# Substitutions in an antibody Fv against IscX

The target was the Fe-S assembly protein IscX: MSLFWDDTYEIAAALIQSHPEQDPLEVPFTTLHKWITELAEFDDDPNSASEAKLEAIQMAWYEEATG

The starting Fv, with heavy (HC) and light (LC) chains each numbered sequentially, was: VH: EVQLVESGGGLVQPGGSLRLSCAASGFTISSAEMNWVRQAPGKGLEWVGEISLKSPRGTTHYAESVKGRFTISRDDSKNSLYLQMNSLKTEDTAVYYCARAKFDYYGDGSSHYLMDPWGQGTTVTVSS VL: DIVMTQTPLSLSVTPGQPASISCKSSQSLLFFDDFSLLNWVLQKPGQSPQRLIYEASNRDSGVPDRFSGSGSGTDFTLKISRVEAEDVGVYYCMQLLGWPTFGQGTKLEIK

This is the structural model for those sequences.
Amino acid sequence: MSLFWDDTYEIAAALIQSHPEQDPLEVPFTTLHKWITELAEFDDDPNSASEAKLEAIQMAWYEEATG
Amino acid sequence: EVQLVESGGGLVQPGGSLRLSCAASGFTISSAEMNWVRQAPGKGLEWVGEISLKSPRGTTHYAESVKGRFTISRDDSKNSLYLQMNSLKTEDTAVYYCARAKFDYYGDGSSHYLMDPWGQGTTVTVSS
Amino acid sequence: DIVMTQTPLSLSVTPGQPASISCKSSQSLLFFDDFSLLNWVLQKPGQSPQRLIYEASNRDSGVPDRFSGSGSGTDFTLKISRVEAEDVGVYYCMQLLGWPTFGQGTKLEIK
């Protein structure tokens, strides 16, 4: 379904599927921001990101990928 | 006024160690991604590494040329960034700059990822 | 890593004449199909680097309007419409989409 910036763990799950070999901690925030807005399900304002939201998503991605 | 001031440069022998400091004023260092960039004599700018603002302590990333030898850290209570340089080589001779990178959201619907300010630099010379 | 290639590496210009510097990236720097994460930075002799242009075409505060940036995606140009003596230094393009990388630099001199 549609993904919005506050859907932290759902976005993280999508990133695992779209970038299964990527170490989440080796992704700069600018690249992470771009990849999130490129998700097919992403349906929020691409400009409404913040460093705090990007950080939360990256850490959720890391936790899920290593979990 | 936003400022960065590097210190701790000097002359060191190959294989030695040196710790650089970067004192920030006018902004909180934990609110930004902080970078080290260097410039060898007569050469261009080379990114050295970054510490992100990730909680709780930030994740570090390094250029391949320094990975395993250099460590970036920060002390939020002193509003300062550090570069610990170990196993120094003559090719590490350079002026070292710290620079802030910040993702800013503006109310006009635009987002900007900017690198400013840059410090004035501190010189490291690795020589026998 | 995103490779940035500048041309020319050196440029000697008569005062009052235009100058043009090209920068090419190995990958598109386009962000949101809107703007490119490309900066132009000037390092004047004996000084630290300073930003001139962000997002390929936006002048930083206090930068004279004789400086203009253009381009998108992978191909970028910095132009100086009328070079002045204080414009001497080394110009770098820098990308911020990946881990930061710089072009080789273009040294601008007055002849």
């Amino acid at each position: 379904m549609s993904l919005f910036w506050d859907d932290t763990y759902e976005i993280a799950a999508a990133l695992i599927q779209s970038h299964p070999e990527q170490d989440p901690l080796e992704v700069p925030f600018t690249t992470l921001h771009k990849w999130i807005t490129e998700l097919a399900e992403f349906d929020d304002d691409p400009n409404s990101a913040s460093e705090a939201k990007l950080e939360a998503i990256q850490m959720a991605w890391y936790e899920e990928a290593t979990g | 006024e936003v400022q960065l001031v590097e210190s701790g440069g000097g002359l060191v022998q190959p294989g030695g160690s040196l710790r650089l400091s970067c004192a920030a004023s006018g902004f909180t260092i934990s609110s930004a991604e902080m970078n080290w960039v260097r410039q060898a004599p007569g050469k261009g700018l080379e990114w050295v590494g970054e510490i992100s603002l990730k909680s709780p302590r930030g994740t570090t990333h390094y250029a391949e040329s320094v990975k395993g030898r250099f460590t970036i850290s920060r002390d939020d209570s002193k509003n300062s960034l550090y570069l610990q340089m170990n196993s120094l080589k003559t090719e590490d001779t350079a002026v070292y700059y710290c620079a802030r990178a910040k993702f800013d959201y503006y109310g006009d619907g635009s987002s900007h990822y900017l690198m400013d300010p840059w410090g004035q630099g501190t010189t490291v010379t690795v020589s026998s | 890593d995103i490779v940035m290639t500048q041309t020319p590496l050196s440029l000697s210009v008569t005062p009052g004449q235009p100058a043009s510097i090209s920068c090419k990236s190995s990958q598109s720097l386009l962000f949101f199909d809107d703007f490119s994460l490309l900066n132009w930075v000037l390092q004047k002799p004996g000084q630290s680097p300073q930003r001139l242009i962000y997002e390929a075409s936006n002048r930083d505060s206090g930068v004279p309007d004789r400086f203009s940036g253009s381009g998108s995606g992978t191909d970028f140009t910095l132009k100086i419409s009328r070079v002045e003596a204080e414009d001497v230094g080394v110009y770098y393009c820098m990308q911020l989409l990946g881990w930061p990388t710089f072009g080789q630099g273009t040294k601008l001199e007055i002849k």

All structures and binding effects described here were predicted by computation, and none was measured.

1. Mutant HC F103R was predicted to bind more weakly than the starting design, which remained the running best. In CDR-H3, the phenylalanine had rested against target H33, A49 and E51, and its backbone had hydrogen-bonded to E51. The arginine could not be placed reliably. A flexible, charged side chain was probably a poor replacement for the ring, even with an acidic residue nearby.

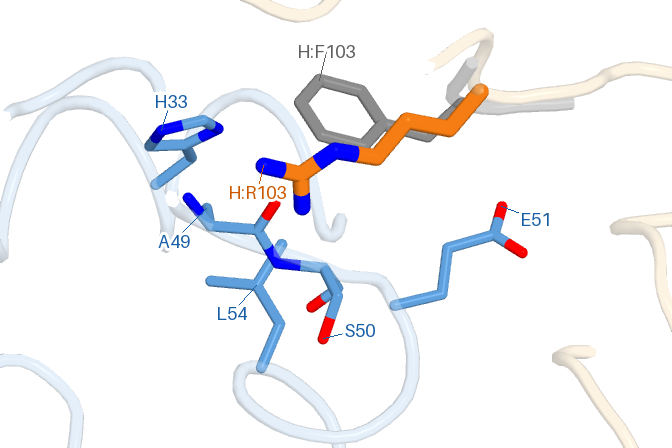
HC F103R is overlaid on the earlier design's pose near target H33, A49 and E51, with the old side chain gray, the new one orange and target residues blue. These views use one predicted model apiece and draw its polar contacts as dashes; a bond that most other predictions lack is treated as absent in the text.

2. Mutant LC G98S was classified by prediction as affinity-reducing and was set aside. This CDR-L3 glycine had only grazed target P28, T30 and T31, and no dependable structure emerged for the serine. Such light contacts did not explain the loss, although an effect on loop conformation was possible.

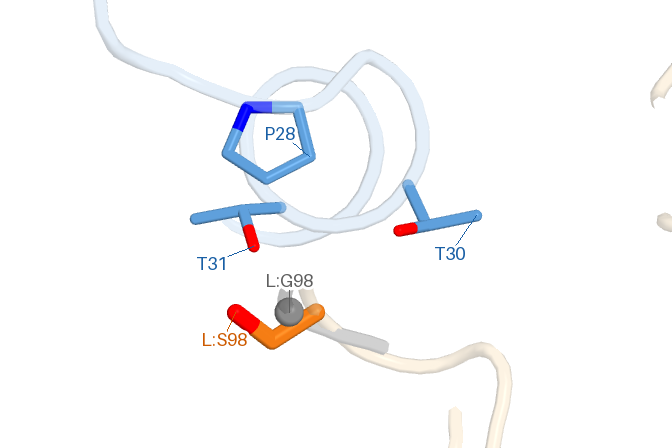
LC G98S is shown beside target P28, T30 and T31.

3. The modelled affinity of mutant LC F32L/G98T was about the same as that of the running best, and neither substitution was kept. In CDR-L1, leucine retained the phenylalanine's contacts with target H33 and T37 but lost P46 and N47. The CDR-L3 threonine, like glycine, merely brushed the target. Backbone hydrogen bonds from LC L30 to target K34 and from LC L96 to target T30 disappeared, as did the packing of LC F31 against target K34. These losses carried no evident net cost, and the effects of the two substitutions could not be separated.

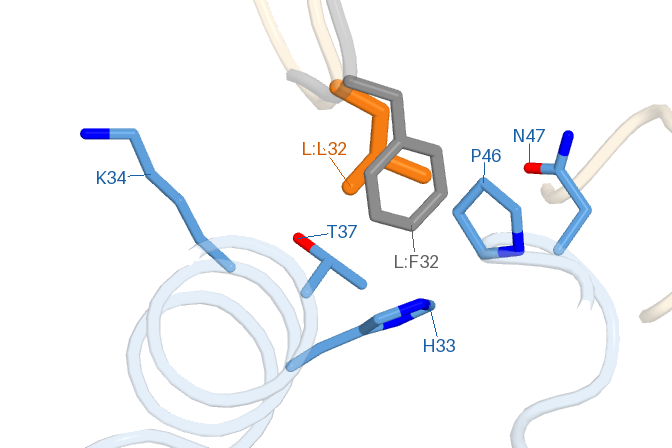
LC F32L is shown with target H33, K34, T37, P46 and N47.

4. HC S52R improved predicted affinity, and this mutant became the running best. The CDR-H2 serine had made no lasting contact, whereas arginine lay against target F29 and hydrogen-bonded to target Q58 and the V27 backbone. Its length and multiple hydrogen-bond donors apparently let it span a gap that serine could not. HC P56 also gained contact with target E55. The gains seemed to outweigh the loss of HC E33 packing against target F29 and of backbone hydrogen bonds from HC S55 and F103 to target E55 and E51, respectively.

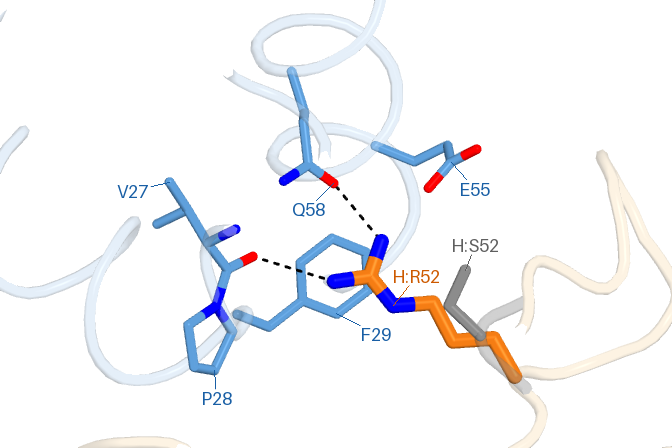
HC S52R is shown with target V27, F29, E55 and Q58.

5. Placed in the running best, HC G109A was computed to make little difference to binding and was not retained. Both glycine and alanine at this CDR-H3 position only skimmed target N47, suggesting that the added methyl group met neither an obstacle nor a useful surface.

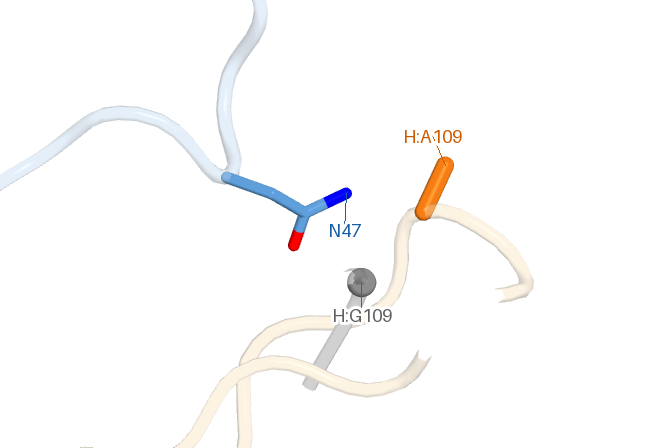
HC G109A is shown beside target N47.

6. For mutant HC P56R, predicted binding weakened relative to the running best, so proline stayed. The CDR-H2 proline had sat against target E55, while the arginine's placement was uncertain. Opposite charge alone was evidently insufficient, perhaps because the site could not accommodate so long a side chain.

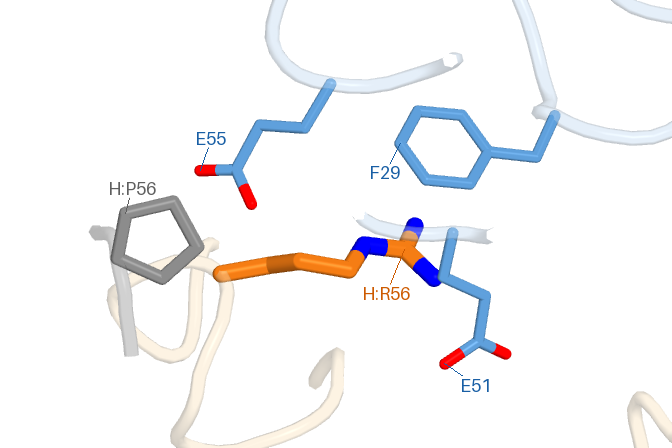
HC P56R is shown with target F29, E51 and E55.

7. Mutant HC E33K was classed as reducing predicted affinity and was dropped. The CDR-H1 glutamate had lain near the like-charged target E51, but lysine made only glancing contact with that residue and target F29. HC F103 exchanged target L54 for S50, HC Y113 gained packing and a hydrogen bond with target H33, and LC F31 lost its contact with target T30. This rearrangement may have cost more than relieving the repulsion returned, though the contacts gave no clear answer.

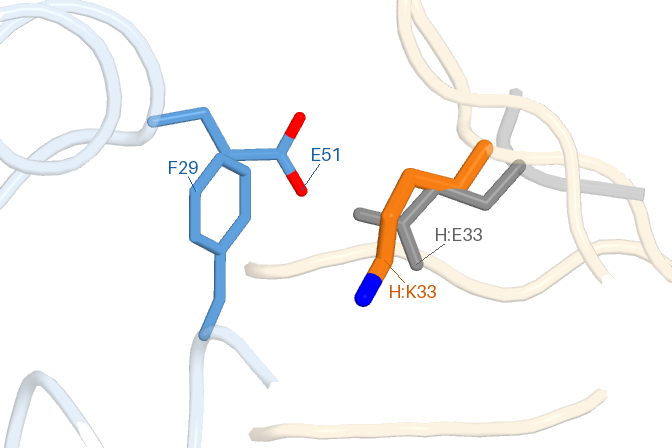
HC E33K is shown with target F29 and E51.

8. Mutant HC R57G had about the same expected affinity as the running best, which kept its arginine. That CDR-H2 side chain had leaned on target M59, whereas glycine scarcely reached target E55. LC W99 also lost a hydrogen bond to the backbone of target E26. Neither lost interaction appeared to contribute much in this setting.

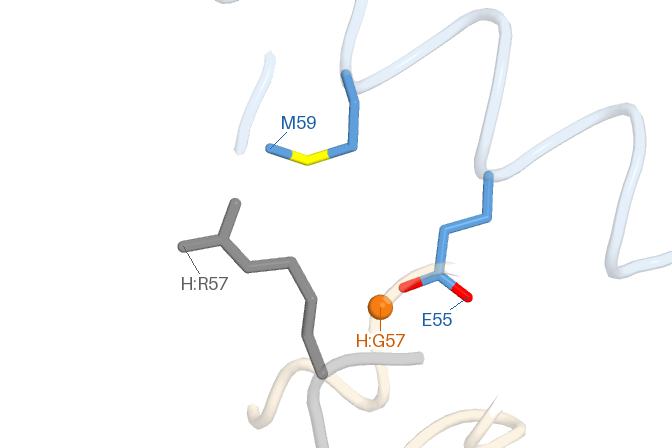
HC R57G is shown with target E55 and M59.

9. LC G98V greatly weakened predicted affinity and was not carried forward. Glycine's light contacts with target P28, T30 and T31 gave way to a model in which valine had no reliable position. With serine also unfavorable, CDR-L3 may have depended on glycine's small size or backbone freedom. That inference remained tentative, because threonine, branched like valine, had been tolerated alongside LC F32L.

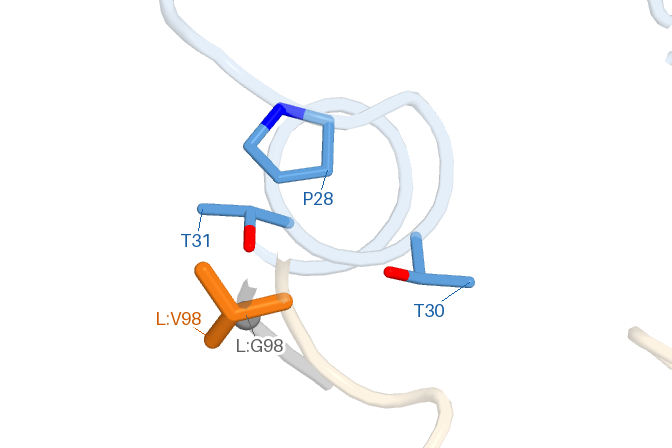
LC G98V is shown beside target P28, T30 and T31.

10. Introduced into the running best, HC R52L was predicted to be strongly unfavorable to binding, and arginine was retained. Leucine could not be positioned with confidence. Although hydrophobic enough to suit target F29, its side chain could not supply arginine's hydrogen bonds to target V27 and Q58. Together with the serine comparison, this suggested a need for both reach and polarity.

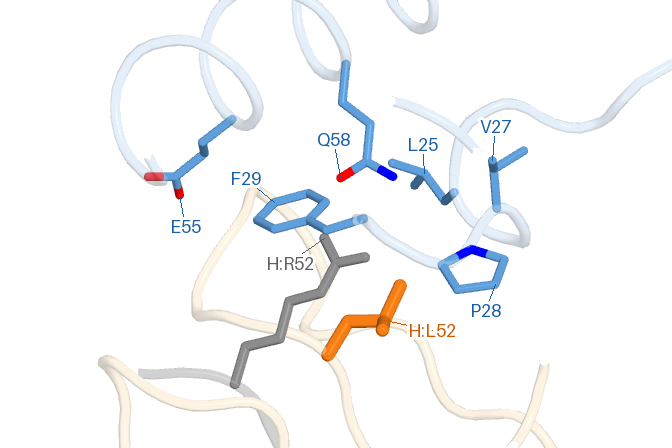
HC R52L is shown with target V27, F29 and Q58.

11. For mutant HC Y105L/LC W99V, computed binding fell far below that of the running best, and both substitutions were discarded. The CDR-H3 tyrosine had covered target A49 and S50. The CDR-L3 tryptophan had lain along target E26, V27 and P28 and hydrogen-bonded to the E26 backbone. Neither replacement was reliably placed. Smaller aliphatic groups probably could not match the broad rings, but the loss could not be assigned to either substitution alone.

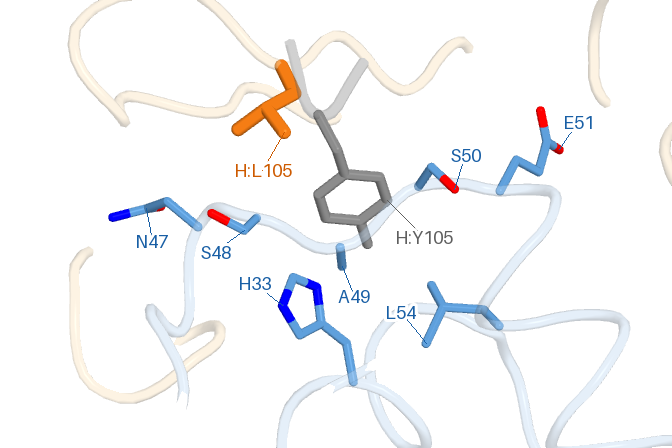
HC Y105L is overlaid on the earlier design's pose near target S48, A49 and S50.

12. Mutant HC P56V was classified by prediction as strongly affinity-enhancing and became the running best. Proline had packed against target E55 alone, while valine also engaged F29 and E51. A compact, branched hydrocarbon plausibly fitted the aromatic ring and the glutamates' methylene groups better than proline or arginine did. Removing proline may also have let CDR-H2 adjust, since neighboring HC R57 now formed a salt bridge with target E55. Farther away, HC F103 gained contact with target S50, and HC S111 hydrogen-bonded to the target N47 backbone. LC L97 lost its packing against target T30, and LC W99 its hydrogen bond to target E26.

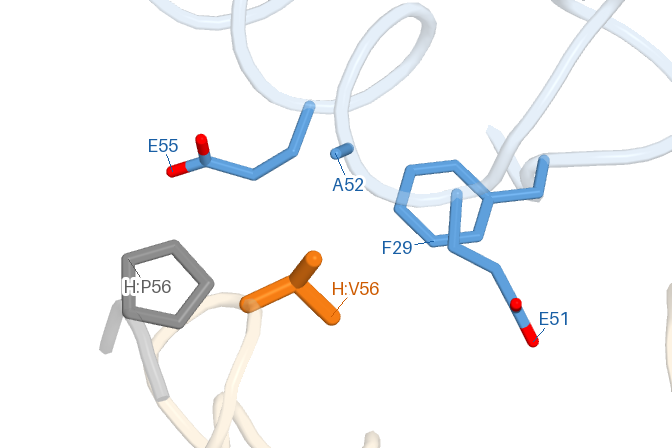
HC P56V is shown with target F29, E51, A52 and E55.

13. Mutant HC R52L, now in the presence of HC V56, had a far lower modelled affinity than the running best and was rejected. Arginine had still linked target V27, F29 and Q58, and leucine again lacked a dependable placement. The valine's added packing apparently could not stand in for those interactions.

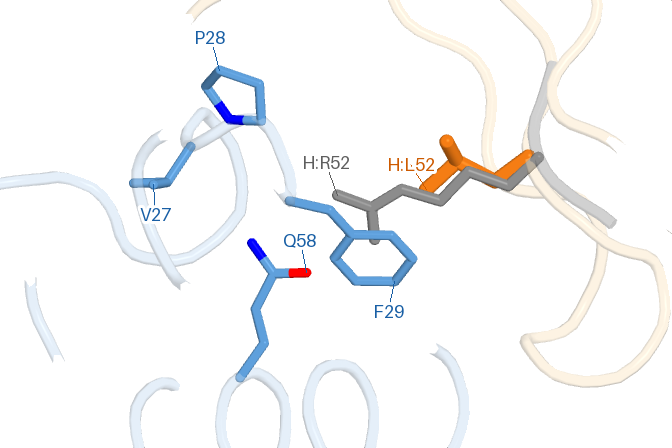
HC R52L is overlaid on the earlier design's pose beside target V27, P28, F29 and Q58.

14. LC L37I weakened predicted affinity, leaving the running best unchanged. The CDR-L1 leucine had rested on target T30, whereas isoleucine held no persistent contact. Because the two residues are isomers, shape was the likely cause, with branching nearer the backbone leaving less bulk where it could meet the target.

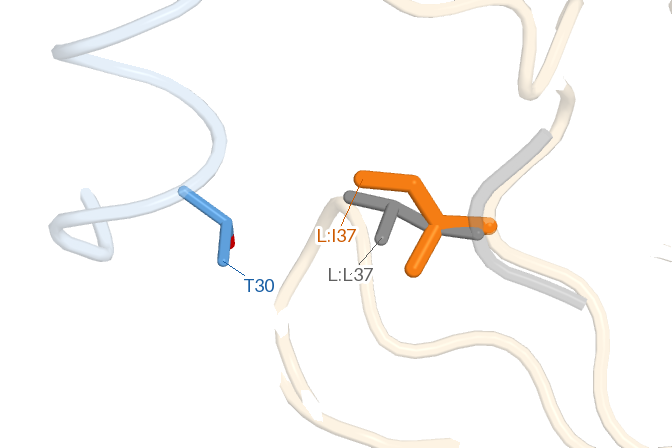
LC L37I is shown beside target T30.

15. Added to the running best, HC S111L/LC F32I was predicted to favor binding, and both substitutions were kept. In CDR-H3, leucine preserved the hydrogen bond from its own backbone to target N47, and packed against that residue in place of serine's side-chain hydrogen bond. In CDR-L1, isoleucine retained target H33 and P46 and traded T37 for N47. HC Y105 gained a hydrogen bond to the target A49 backbone, while HC F103 shifted from target H33, A49 and S50 to F29 and T30. Closer packing around target N47 may have helped, but neither substitution was tested alone.

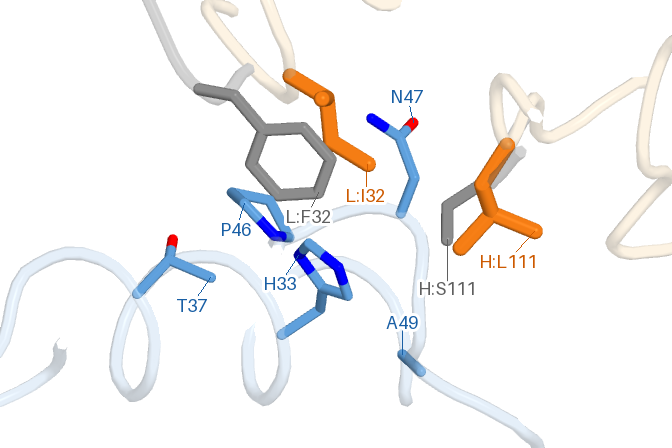
HC S111L/LC F32I is shown with target H33, T37, P46, N47 and A49.

The best design overall carried HC S52R/P56V/S111L and LC F32I, and was predicted to bind far better than the start, with a confidently modelled interface: VH: EVQLVESGGGLVQPGGSLRLSCAASGFTISSAEMNWVRQAPGKGLEWVGEIRLKSVRGTTHYAESVKGRFTISRDDSKNSLYLQMNSLKTEDTAVYYCARAKFDYYGDGSLHYLMDPWGQGTTVTVSS VL: DIVMTQTPLSLSVTPGQPASISCKSSQSLLFIDDFSLLNWVLQKPGQSPQRLIYEASNRDSGVPDRFSGSGSGTDFTLKISRVEAEDVGVYYCMQLLGWPTFGQGTKLEIK

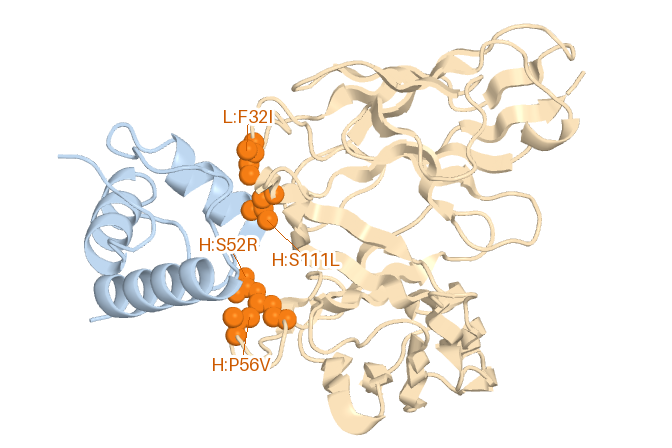
The whole final complex is shown with the target pale blue, the binder pale orange and the side chains that differ from the start as orange spheres.

Overall, the predictions favored a CDR-H2 fitted to the surface around target F29, E55 and Q58, with a long hydrogen-bond donor, arginine, at HC 52 and a compact hydrophobe, valine, at HC 56. They favored aliphatic residues at HC 111 and LC 32, as a pair, around target N47. They also favored retaining the ring of HC F103, leucine at LC 37 against target T30, and the aromatic pair HC Y105 and LC W99, while LC backbone groups hydrogen-bonded to target T30, T31 and K34. They disfavored leucine at HC 52, isoleucine at LC 37, and serine or valine in place of LC G98. Positive charge introduced near the target's glutamates, at HC 33, 56 or 103, also lowered predicted binding, suggesting that fit and hydrogen-bond geometry mattered more than opposite charge alone.